A nanobody against a bacterial pyrophosphokinase

How does a binder hold a surface where greasy side chains lie among charged ones? It has to cover the hydrocarbon while leaving the charges with water or a partner. That is the problem on bacterial 2-amino-4-hydroxy-6-hydroxymethyldihydropteridine pyrophosphokinase, an enzyme of folate synthesis, where our site spans a helix and nearby strands and loops. Every structure here is modeled, and every verdict on binding is a prediction drawn from those models, with nothing measured.

Our target: MERVFIAIGSNKGRRSDNVIDALRKMERGIAIRKVSPFFTTPPAEGAKGGVFINGAIEGVTSLSPDKLLLFLHGIEKSMGREFPHKIGDERTIDLDIIFYGNRIIKTETLTIPHHRYRTRNFMVFPLYEIAPDISDPETGETISDIYLRLVKNGNY

Our starting nanobody: QVQLVESGGGLVQAGDSLRLSCAASGRTFLLSTMGWFRQAPGKERERVASINLIEGSTDYADSVKGRFTISRDNAKRTLYLQMNTLKPEDTAVYYCAAKNIYSRTYWGQGTQVTVSS

Folding the sequences together gives this model.
Amino acid sequence: MERVFIAIGSNKGRRSDNVIDALRKMERGIAIRKVSPFFTTPPAEGAKGGVFINGAIEGVTSLSPDKLLLFLHGIEKSMGREFPHKIGDERTIDLDIIFYGNRIIKTETLTIPHHRYRTRNFMVFPLYEIAPDISDPETGETISDIYLRLVKNGNY
Amino acid sequence: QVQLVESGGGLVQAGDSLRLSCAASGRTFLLSTMGWFRQAPGKERERVASINLIEGSTDYADSVKGRFTISRDNAKRTLYLQMNTLKPEDTAVYYCAAKNIYSRTYWGQGTQVTVSS
């Protein structure tokens, strides 16, 4: 069993219902332990759809990293996410692995920790709410350290 | 399992304010909605205020709009109802309620609010 952190986002349709549905589906393979508050963020430049809601969960899974990725992709597909997708497309649900235990994984299909999370307030702020003291296994920084850097740089 | 415990009720005069608290314990991280309900003598239980824990949107009964404010702390372990400009018609037992992502509803035991003229 490994401790995992998953980012959740939605900007299409009834976003809270999408999040609730995704949480129920994730419980089929992840024993959820914490769910962050959800934050409203504007869509990226050029993105279609409404305002995002973003959060994160902490859970425990027996799924391997590759099987966890496939499991999350299966949830996304079942909820109407198309592949391949275009930049800016509306997202019923996005599910991203941020951490898988203390592992560092860099393959063609999987990068853990998530390669861009350290600069994304919509991933760091939810993590700060549920696990401010955990450390990034690659850099040694705590989530609090990364949060404070983002806030200092004006990323609210 | 989720347990809800209300506090802050009491006897006050019309025009006074009260703040109700609802302490939540157990598996609170799977809650999707929380709210306050009330039941006055001889009346049916009615929703007073609710908050969507995912989007943060709030909803209020018309009879309390502008006077009552629902809120929660960042940890989502305590729900509040700030009740301003209380009227005798606000006299009721106030219940905290929560719904989880599976639509199961949990209720507190209730706290009495009595507003005298």
């Amino acid at each position: 069993m490994e401790r995992v952190f998953i980012a959740i986002g939605s900007n299409k349709g009834r976003r809270s219902d999408n999040v609730i549905d995704a949480l129920r589906k994730m419980e089929r393979g992840i024993a959820i332990r914490k769910v962050s508050p959800f934050f409203t963020t504007p869509p990226a430049e050029g993105a279609k759809g409404g305002v995002f809601i973003n959060g994160a969960i902490e859970g425990v899974t027996s799924l391997s990293p590759d099987k966890l990725l496939l499991f999350l992709h299966g949830i996304e597909k079942s909820m109407g996410r198309e592949f391949p997708h275009k930049i800016g497309d509306e997202r019923t649900i996005d599910l991203d692995i941020i951490f898988y235990g203390n592992r560092i994984i860099k393959t063609e299909t999987l990068t853990i920790p998530h390669h861009r999370y350290r600069t994304r307030n919509f991933m760091v702020f939810p993590l700060y709410e549920i696990a401010p003291d955990i450390s990034d296994p690659e850099t040694g920084e705590t989530i609090s350290d990364i949060y404070l850097r983002l806030v200092k740089n004006g990323n609210y | 399992q989720v347990q809800l415990v209300e506090s802050g009720g009491g006897l006050v005069q019309a025009g006074d304010s009260l703040r109700l608290s609802c302490a939540a314990s157990g598996r609170t991280f799977l809650l999707s909605t929380m709210g306050w309900f009330r039941q006055a003598p001889g009346k049916e239980r009615e929703r007073v205020a609710s908050i969507n824990l995912i989007e943060g949107s709030t909803d209020y009964a018309d009879s309390v709009k502008g006077r009552f404010t629902i809120s929660r702390d960042n940890a989502k372990r305590t729900l509040y109802l700030q009740m301003n400009t209380l009227k005798p018609e606000d006299t009721a037992v106030y219940y905290c309620a929560a719904k989880n992502i599976y639509s199961r509803t949990y209720w507190g035991q209730g706290t009495q609010v009595t507003v005298s003229s």

Numbering is sequential along each chain, with no antibody scheme, and all edits are to the binder. At the outset, its CDR1 loop meets the target's Glu27, Ile20 and the stretch from Ile32 to Val35. CDR2 reaches from the helix to target Phe38, and CDR3 lies along the helix. Each candidate is made from the current lead and compared with it.

Candidate 1. We change phenylalanine 29 to valine in CDR1 and isoleucine 54 to leucine in CDR2, and the pair is predicted to be helpful. Val29 keeps only target Arg33 and Lys34, while binder Leu30 picks up target Ile32. Leu54 leaves target Ser16, still covers Val19, Ile20 and Phe38, and adds a backbone-to-backbone hydrogen bond with Phe38. Moving the branch away from the backbone may let it settle closer, though binder Glu55 loses a hydrogen bond. Both edits enter the current lead.

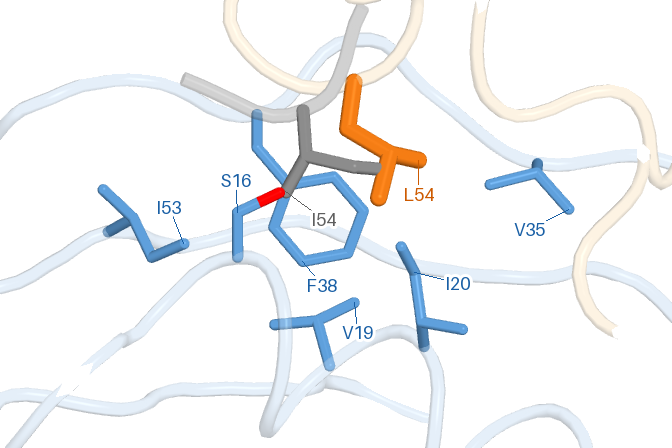
Isoleucine 54 to leucine, old side chain gray and new orange, with target Val19, Ile20 and Phe38 among the blue residues. Each close-up shows one of several predicted models, with close polar atoms joined by dashes; the text goes by what most predictions agree on, which may be fewer bonds.

Candidate 2. Valine 29 to tyrosine, with asparagine 52 to threonine in CDR2, is computed to be strongly unfavorable. Tyr29 trades target Lys34 for Ile32, and the shorter Thr52 gives up asparagine's hydrogen bond to target Ser16. Either could matter, and neither is kept.

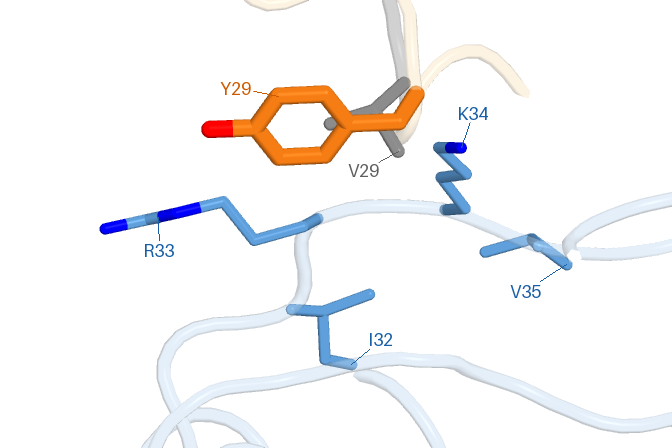
Valine 29 to tyrosine, beside target Ile32, Arg33, Lys34 and Val35.

Candidate 3. Two CDR1 edits, arginine 27 to lysine and leucine 30 to methionine, are predicted to be very harmful. Yet lysine retains the salt bridge to target Glu27, methionine still touches target Glu27 and Ile32, and binder Val29 gains target Val35. The contacts do not explain the loss.

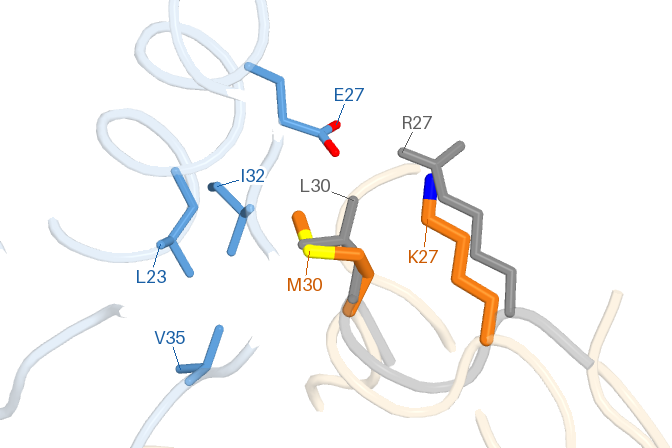
Arginine 27 to lysine and leucine 30 to methionine, near target Glu27 and Ile32.

Candidate 4. Now take glutamate 55 to asparagine in CDR2 and tyrosine 102 to glutamine in CDR3. The result is predicted to be severely deleterious, and no reliable complex emerges. In the current lead, Glu55 rests on target Ser16, while Tyr102 lies against target Arg24 and hydrogen-bonds to Glu27. Glutamine can form hydrogen bonds, but may be a poor substitute for that flat ring.

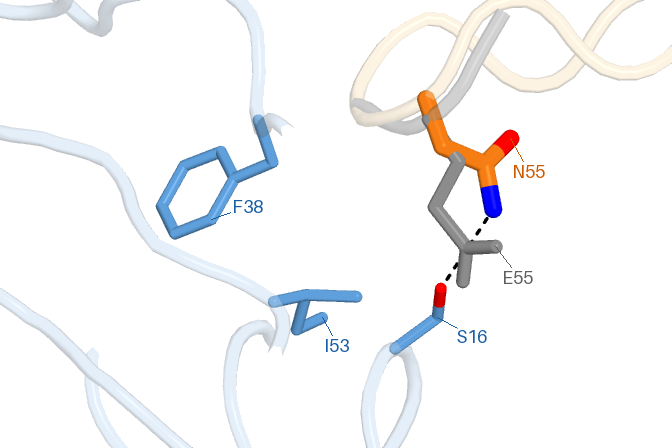
Glutamate 55 to asparagine, near target Ser16, Phe38 and Ile53.

Candidate 5. Valine 29 to tryptophan and glutamate 55 to tyrosine are together computed to be highly unfavorable. Trp29 adds a hydrogen bond to the backbone of target Ile32. Tyr55 bonds to the backbone of target Ser16 and extends to Arg15 and Ile53. But binder Leu54 loses target Val19, so the big rings may gain their contacts at the expense of a neighbor's fit.

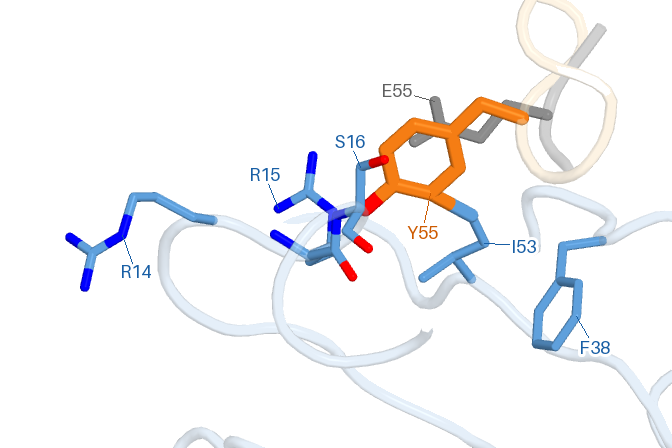
Glutamate 55 to tyrosine, with target Arg15, Ser16 and Ile53.

Candidate 6. With valine 29 to threonine and, in CDR3, isoleucine 101 to tyrosine, the change is predicted to be very harmful. The binder's position becomes uncertain. Ile101 normally nestles against target Ile20, Leu23 and Arg24, with a backbone hydrogen bond to Arg24. A long ring may not fit there, though threonine also makes position 29 more polar.

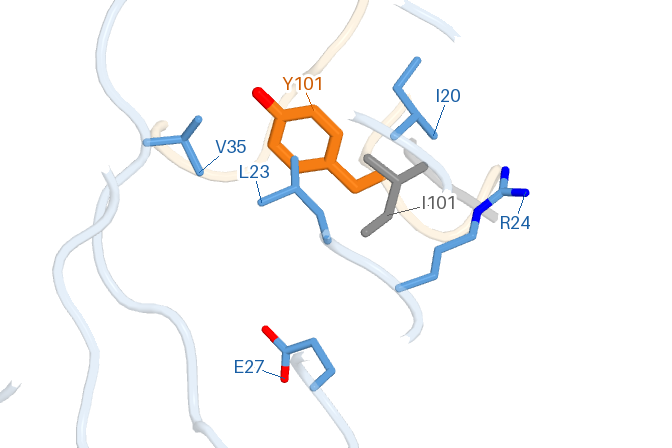
Isoleucine 101 to tyrosine, by target Ile20, Leu23 and Arg24.

Candidate 7. Glutamate 55 to serine plus isoleucine 101 to glutamate is predicted to be strongly deleterious. There is no trustworthy arrangement to inspect. Serine shortens the side chain that touched target Ser16, and Glu101 would bring a charge against target Ile20 and Leu23, where shedding its water is probably costly.

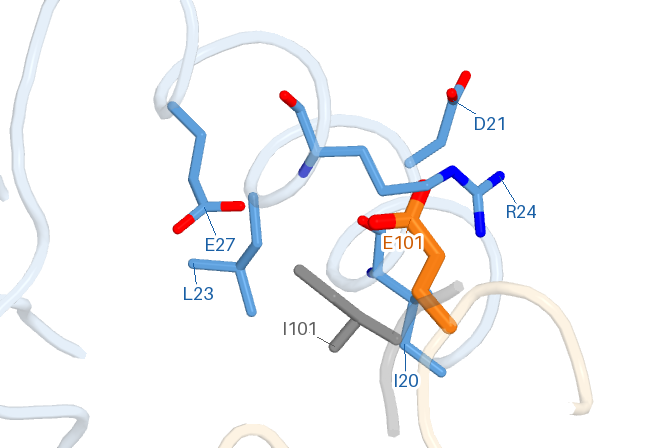
Isoleucine 101 to glutamate, laid onto the earlier design's pose, near target Ile20, Leu23 and Arg24.

Candidate 8. Here we make arginine 27 to valine and isoleucine 101 to glycine, which is computed to be very unfavorable. Docking is again unresolved. Valine cannot form the salt bridge with target Glu27, and glycine has no side chain to cover the helix, so two plausible anchors go at once.

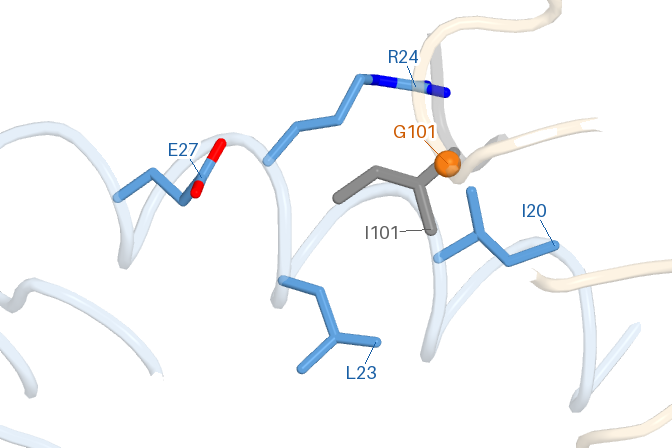
Isoleucine 101 to glycine, overlaid on the earlier design's pose, with target Ile20, Leu23 and Arg24.

Candidate 9. Leucine 30 to tyrosine, paired with tyrosine 102 to lysine, is predicted to be severely harmful, leaving no dependable model. Leu30 had fitted against target Glu27 and Ile32. Lys102 might pair with that glutamate, but it removes the ring and puts positive charge beside target Arg24, a possible source of repulsion.

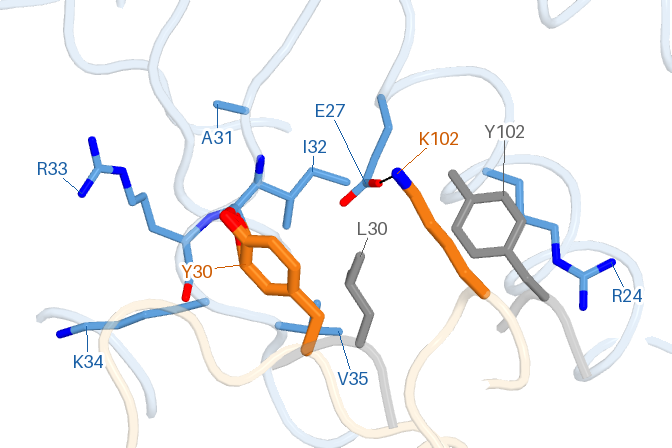
Leucine 30 to tyrosine and tyrosine 102 to lysine, around target Arg24, Glu27 and Ile32.

Candidate 10. What about leucine 30 to methionine and isoleucine 101 to leucine? They are predicted to be strongly deleterious, and the complex is poorly defined. Both side chains stay hydrophobic, so shape may count, either at target Ile32 or on the helix at Ile20 and Leu23.

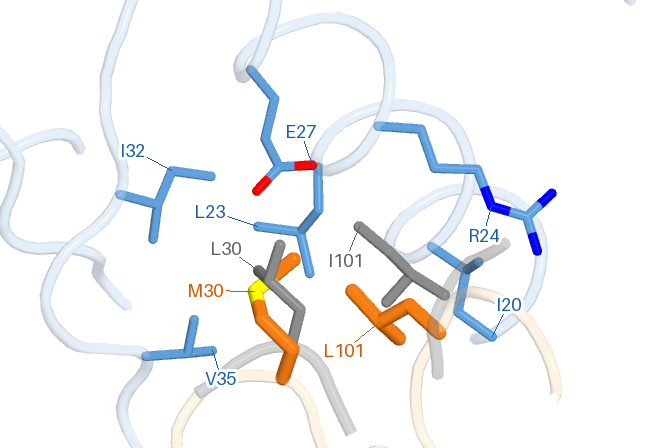
Leucine 30 to methionine and isoleucine 101 to leucine, with target Ile20, Leu23 and Ile32.

Candidate 11. Combining leucine 30 to arginine with leucine 54 to tyrosine is computed to be highly unfavorable. No convincing binding mode appears. One edit brings charge next to target Ile32, and the other brings a bulky ring toward target Val19, Ile20 and Phe38. Either might disturb the packing.

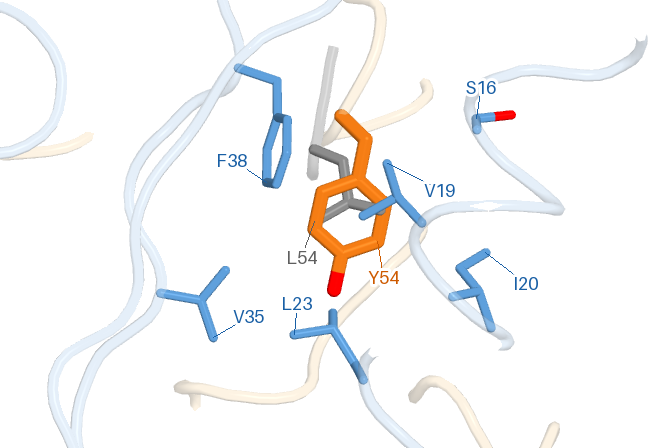
Leucine 54 to tyrosine, among target Val19, Ile20 and Phe38.

Candidate 12. Leucine 30 to phenylalanine, with leucine 54 to isoleucine, is predicted to be harmful. Phe30 keeps leucine's partners, and binder Val29 shifts from target Arg33 to Val35. Ile54 regains target Ser16 but loses the backbone bond to Phe38. This echoes candidate 1 in reverse, hinting that leucine suits position 54 better.

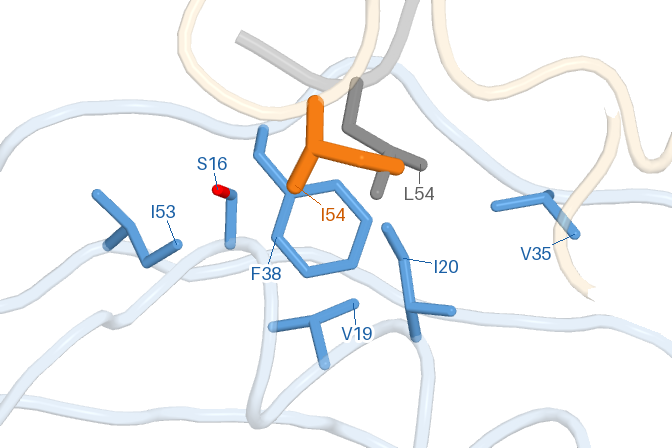
Leucine 54 to isoleucine, with target Ser16, Val19, Ile20 and Phe38.

Candidate 13. Serine 32 to valine in CDR1, with serine 57 to threonine in CDR2, is predicted to be beneficial. Val32 touches target Ile20 as serine did, but offers hydrocarbon in place of a hydroxyl, plausibly a better match. Position 57 has no lasting contact before or after. Binder Arg27 also gains a hydrogen bond to the backbone of target Ile32, while binder Glu55 stops packing against target Ser16. We carry both edits into the current lead.

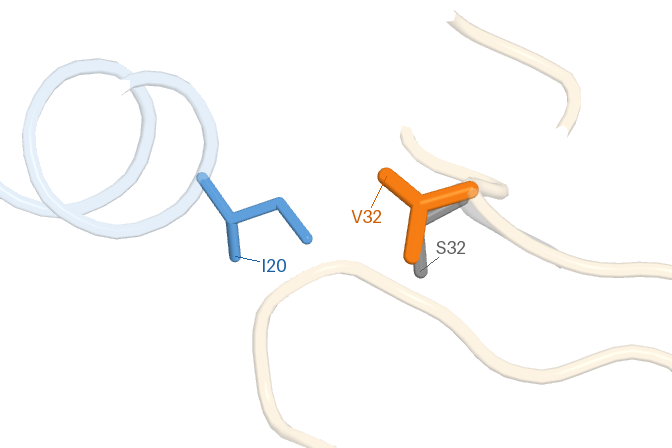
Serine 32 to valine, next to target Ile20.

Candidate 14. Asparagine 52 to glutamine and glutamate 55 to leucine are computed to be favorable. Position 52 only grazes target Ser16 either way. In the current lead, Glu55 hydrogen-bonds to that serine and touches target Ile53. Leu55 gives up the bond and lies against both Ile53 and Phe38, suggesting that these nonpolar neighbors prefer an uncharged, greasy partner. This pair becomes part of the current lead.

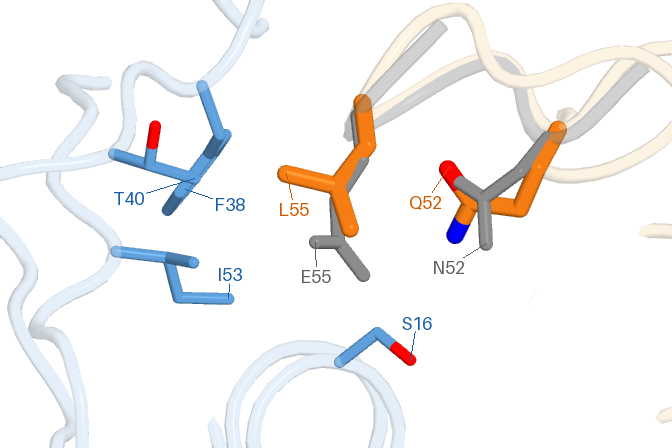
Asparagine 52 to glutamine and glutamate 55 to leucine, near target Ser16, Phe38 and Ile53.

Candidate 15. We try leucine 54 to isoleucine with isoleucine 101 to glutamine, and this is predicted to be very deleterious. Ile54 keeps the Phe38 backbone bond this time. Gln101 gains a hydrogen bond to target Glu27 but abandons Ile20 and Leu23, and binder Arg27 loses its bond to target Ile32. New polar contacts, including binder Gln52 to target Ser16, apparently cannot repay those losses.

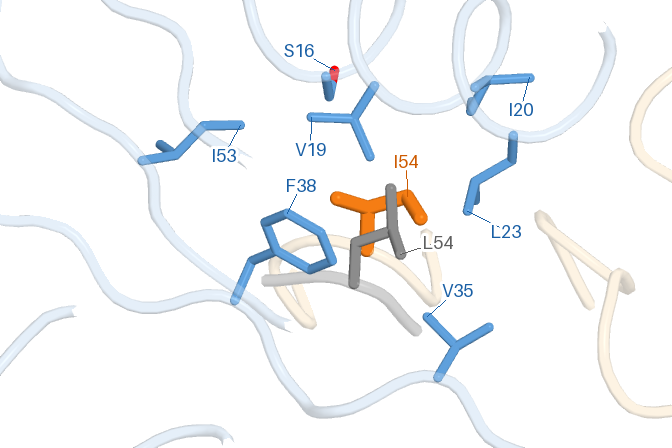
Leucine 54 to isoleucine, surrounded by target Ser16, Val19, Ile20 and Phe38.

Candidate 16. Arginine 27 to glycine alongside isoleucine 101 to leucine is predicted to be severely harmful, with no credible placement of the binder. Glycine forfeits arginine's links to target Glu27 and Ile32. Leu101 also featured in candidate 10, which casts suspicion on it without isolating it.

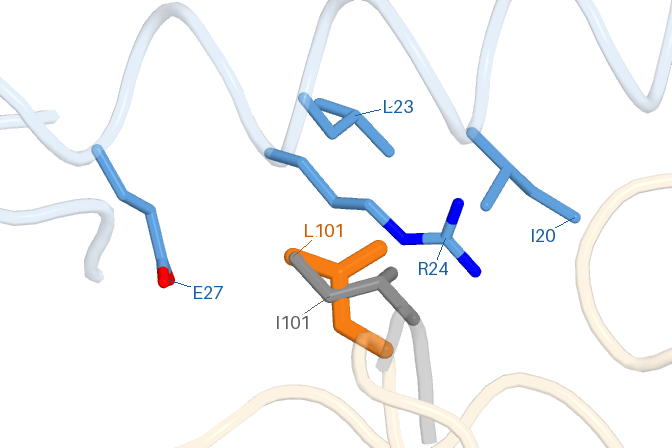
Isoleucine 101 to leucine, against target Ile20, Leu23 and Arg24.

Candidate 17. Leucine 30 to tyrosine and leucine 54 to tyrosine are computed to be strongly unfavorable. Tyr30 adds a hydrogen bond to target Glu27, while binder Arg27 loses its bond to target Ile32. Tyr54 holds target Phe38 but swaps Val19 and Ile20 for Leu23 and Val35, as though the ring cannot sit where leucine does.

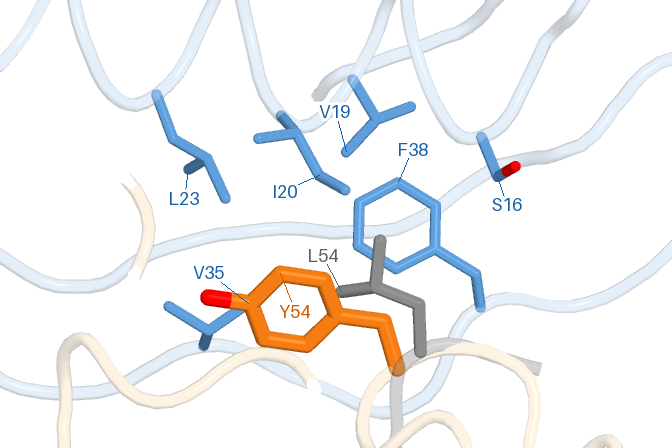
Leucine 54 to tyrosine, with target Val19, Ile20, Leu23, Val35 and Phe38.

Candidate 18. Leucine 54 to valine, together with tyrosine 102 to valine, is predicted to be highly deleterious. Val54 keeps leucine's packing partners and adds target Ser16, but lacks the backbone bond to Phe38. Val102 still touches target Arg24 but has no hydroxyl for Glu27. Losing two hydrogen bonds may explain the drop.

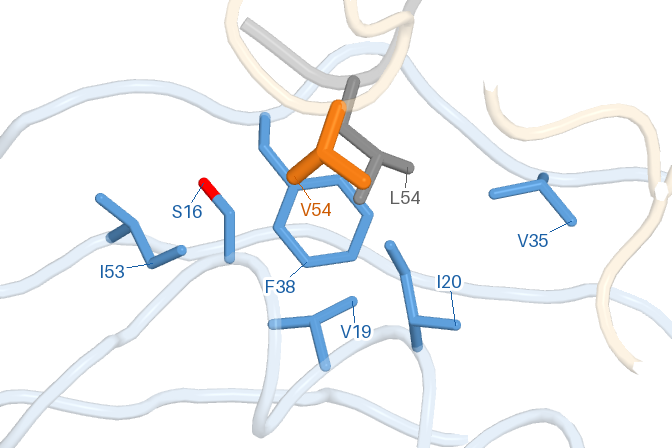
Leucine 54 to valine, beside target Ser16, Val19, Ile20 and Phe38.

Candidate 14 is therefore our best design, with a confidently modeled interface and predicted binding far better than the start. It carries Val29, Val32, Gln52, Leu54, Leu55 and Thr57.

Its sequence: QVQLVESGGGLVQAGDSLRLSCAASGRTVLLVTMGWFRQAPGKERERVASIQLLLGTTDYADSVKGRFTISRDNAKRTLYLQMNTLKPEDTAVYYCAAKNIYSRTYWGQGTQVTVSS

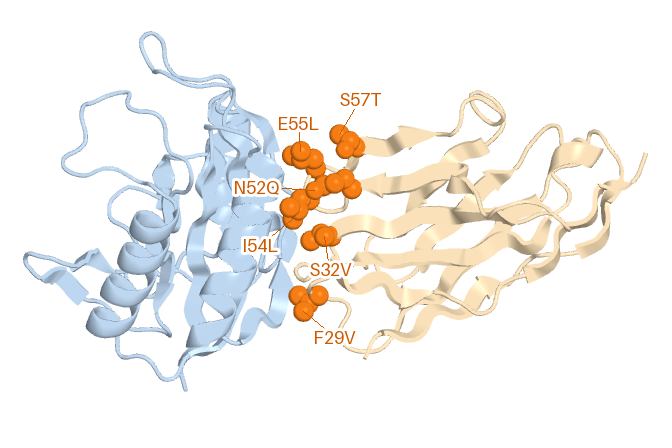
The final complex, target pale blue and binder pale orange, with side chains that differ from the start as orange spheres.

So what does this target want? The predictions favor aliphatic side chains over its hydrophobic patch: binder Ile101 on target Ile20 and Leu23, Val32 on Ile20, Leu55 on Phe38 and Ile53, and Leu54 on Val19, Ile20 and Phe38, with a backbone bond to Phe38. Alongside, they favor binder Leu30 against target Ile32 and a compact Val29 by target Arg33 and Lys34. At the charged edge, they favor binder Arg27 and Tyr102 both engaging target Glu27, with the tyrosine ring against target Arg24.

Because edits came in pairs, these preferences remain inferences. With that caution, the predictions argue against large rings at binder positions 29, 30, 54 and 55, against replacing Arg27, Ile101 or Tyr102 even with close relatives, and against giving up hydrophobic packing to gain a hydrogen bond.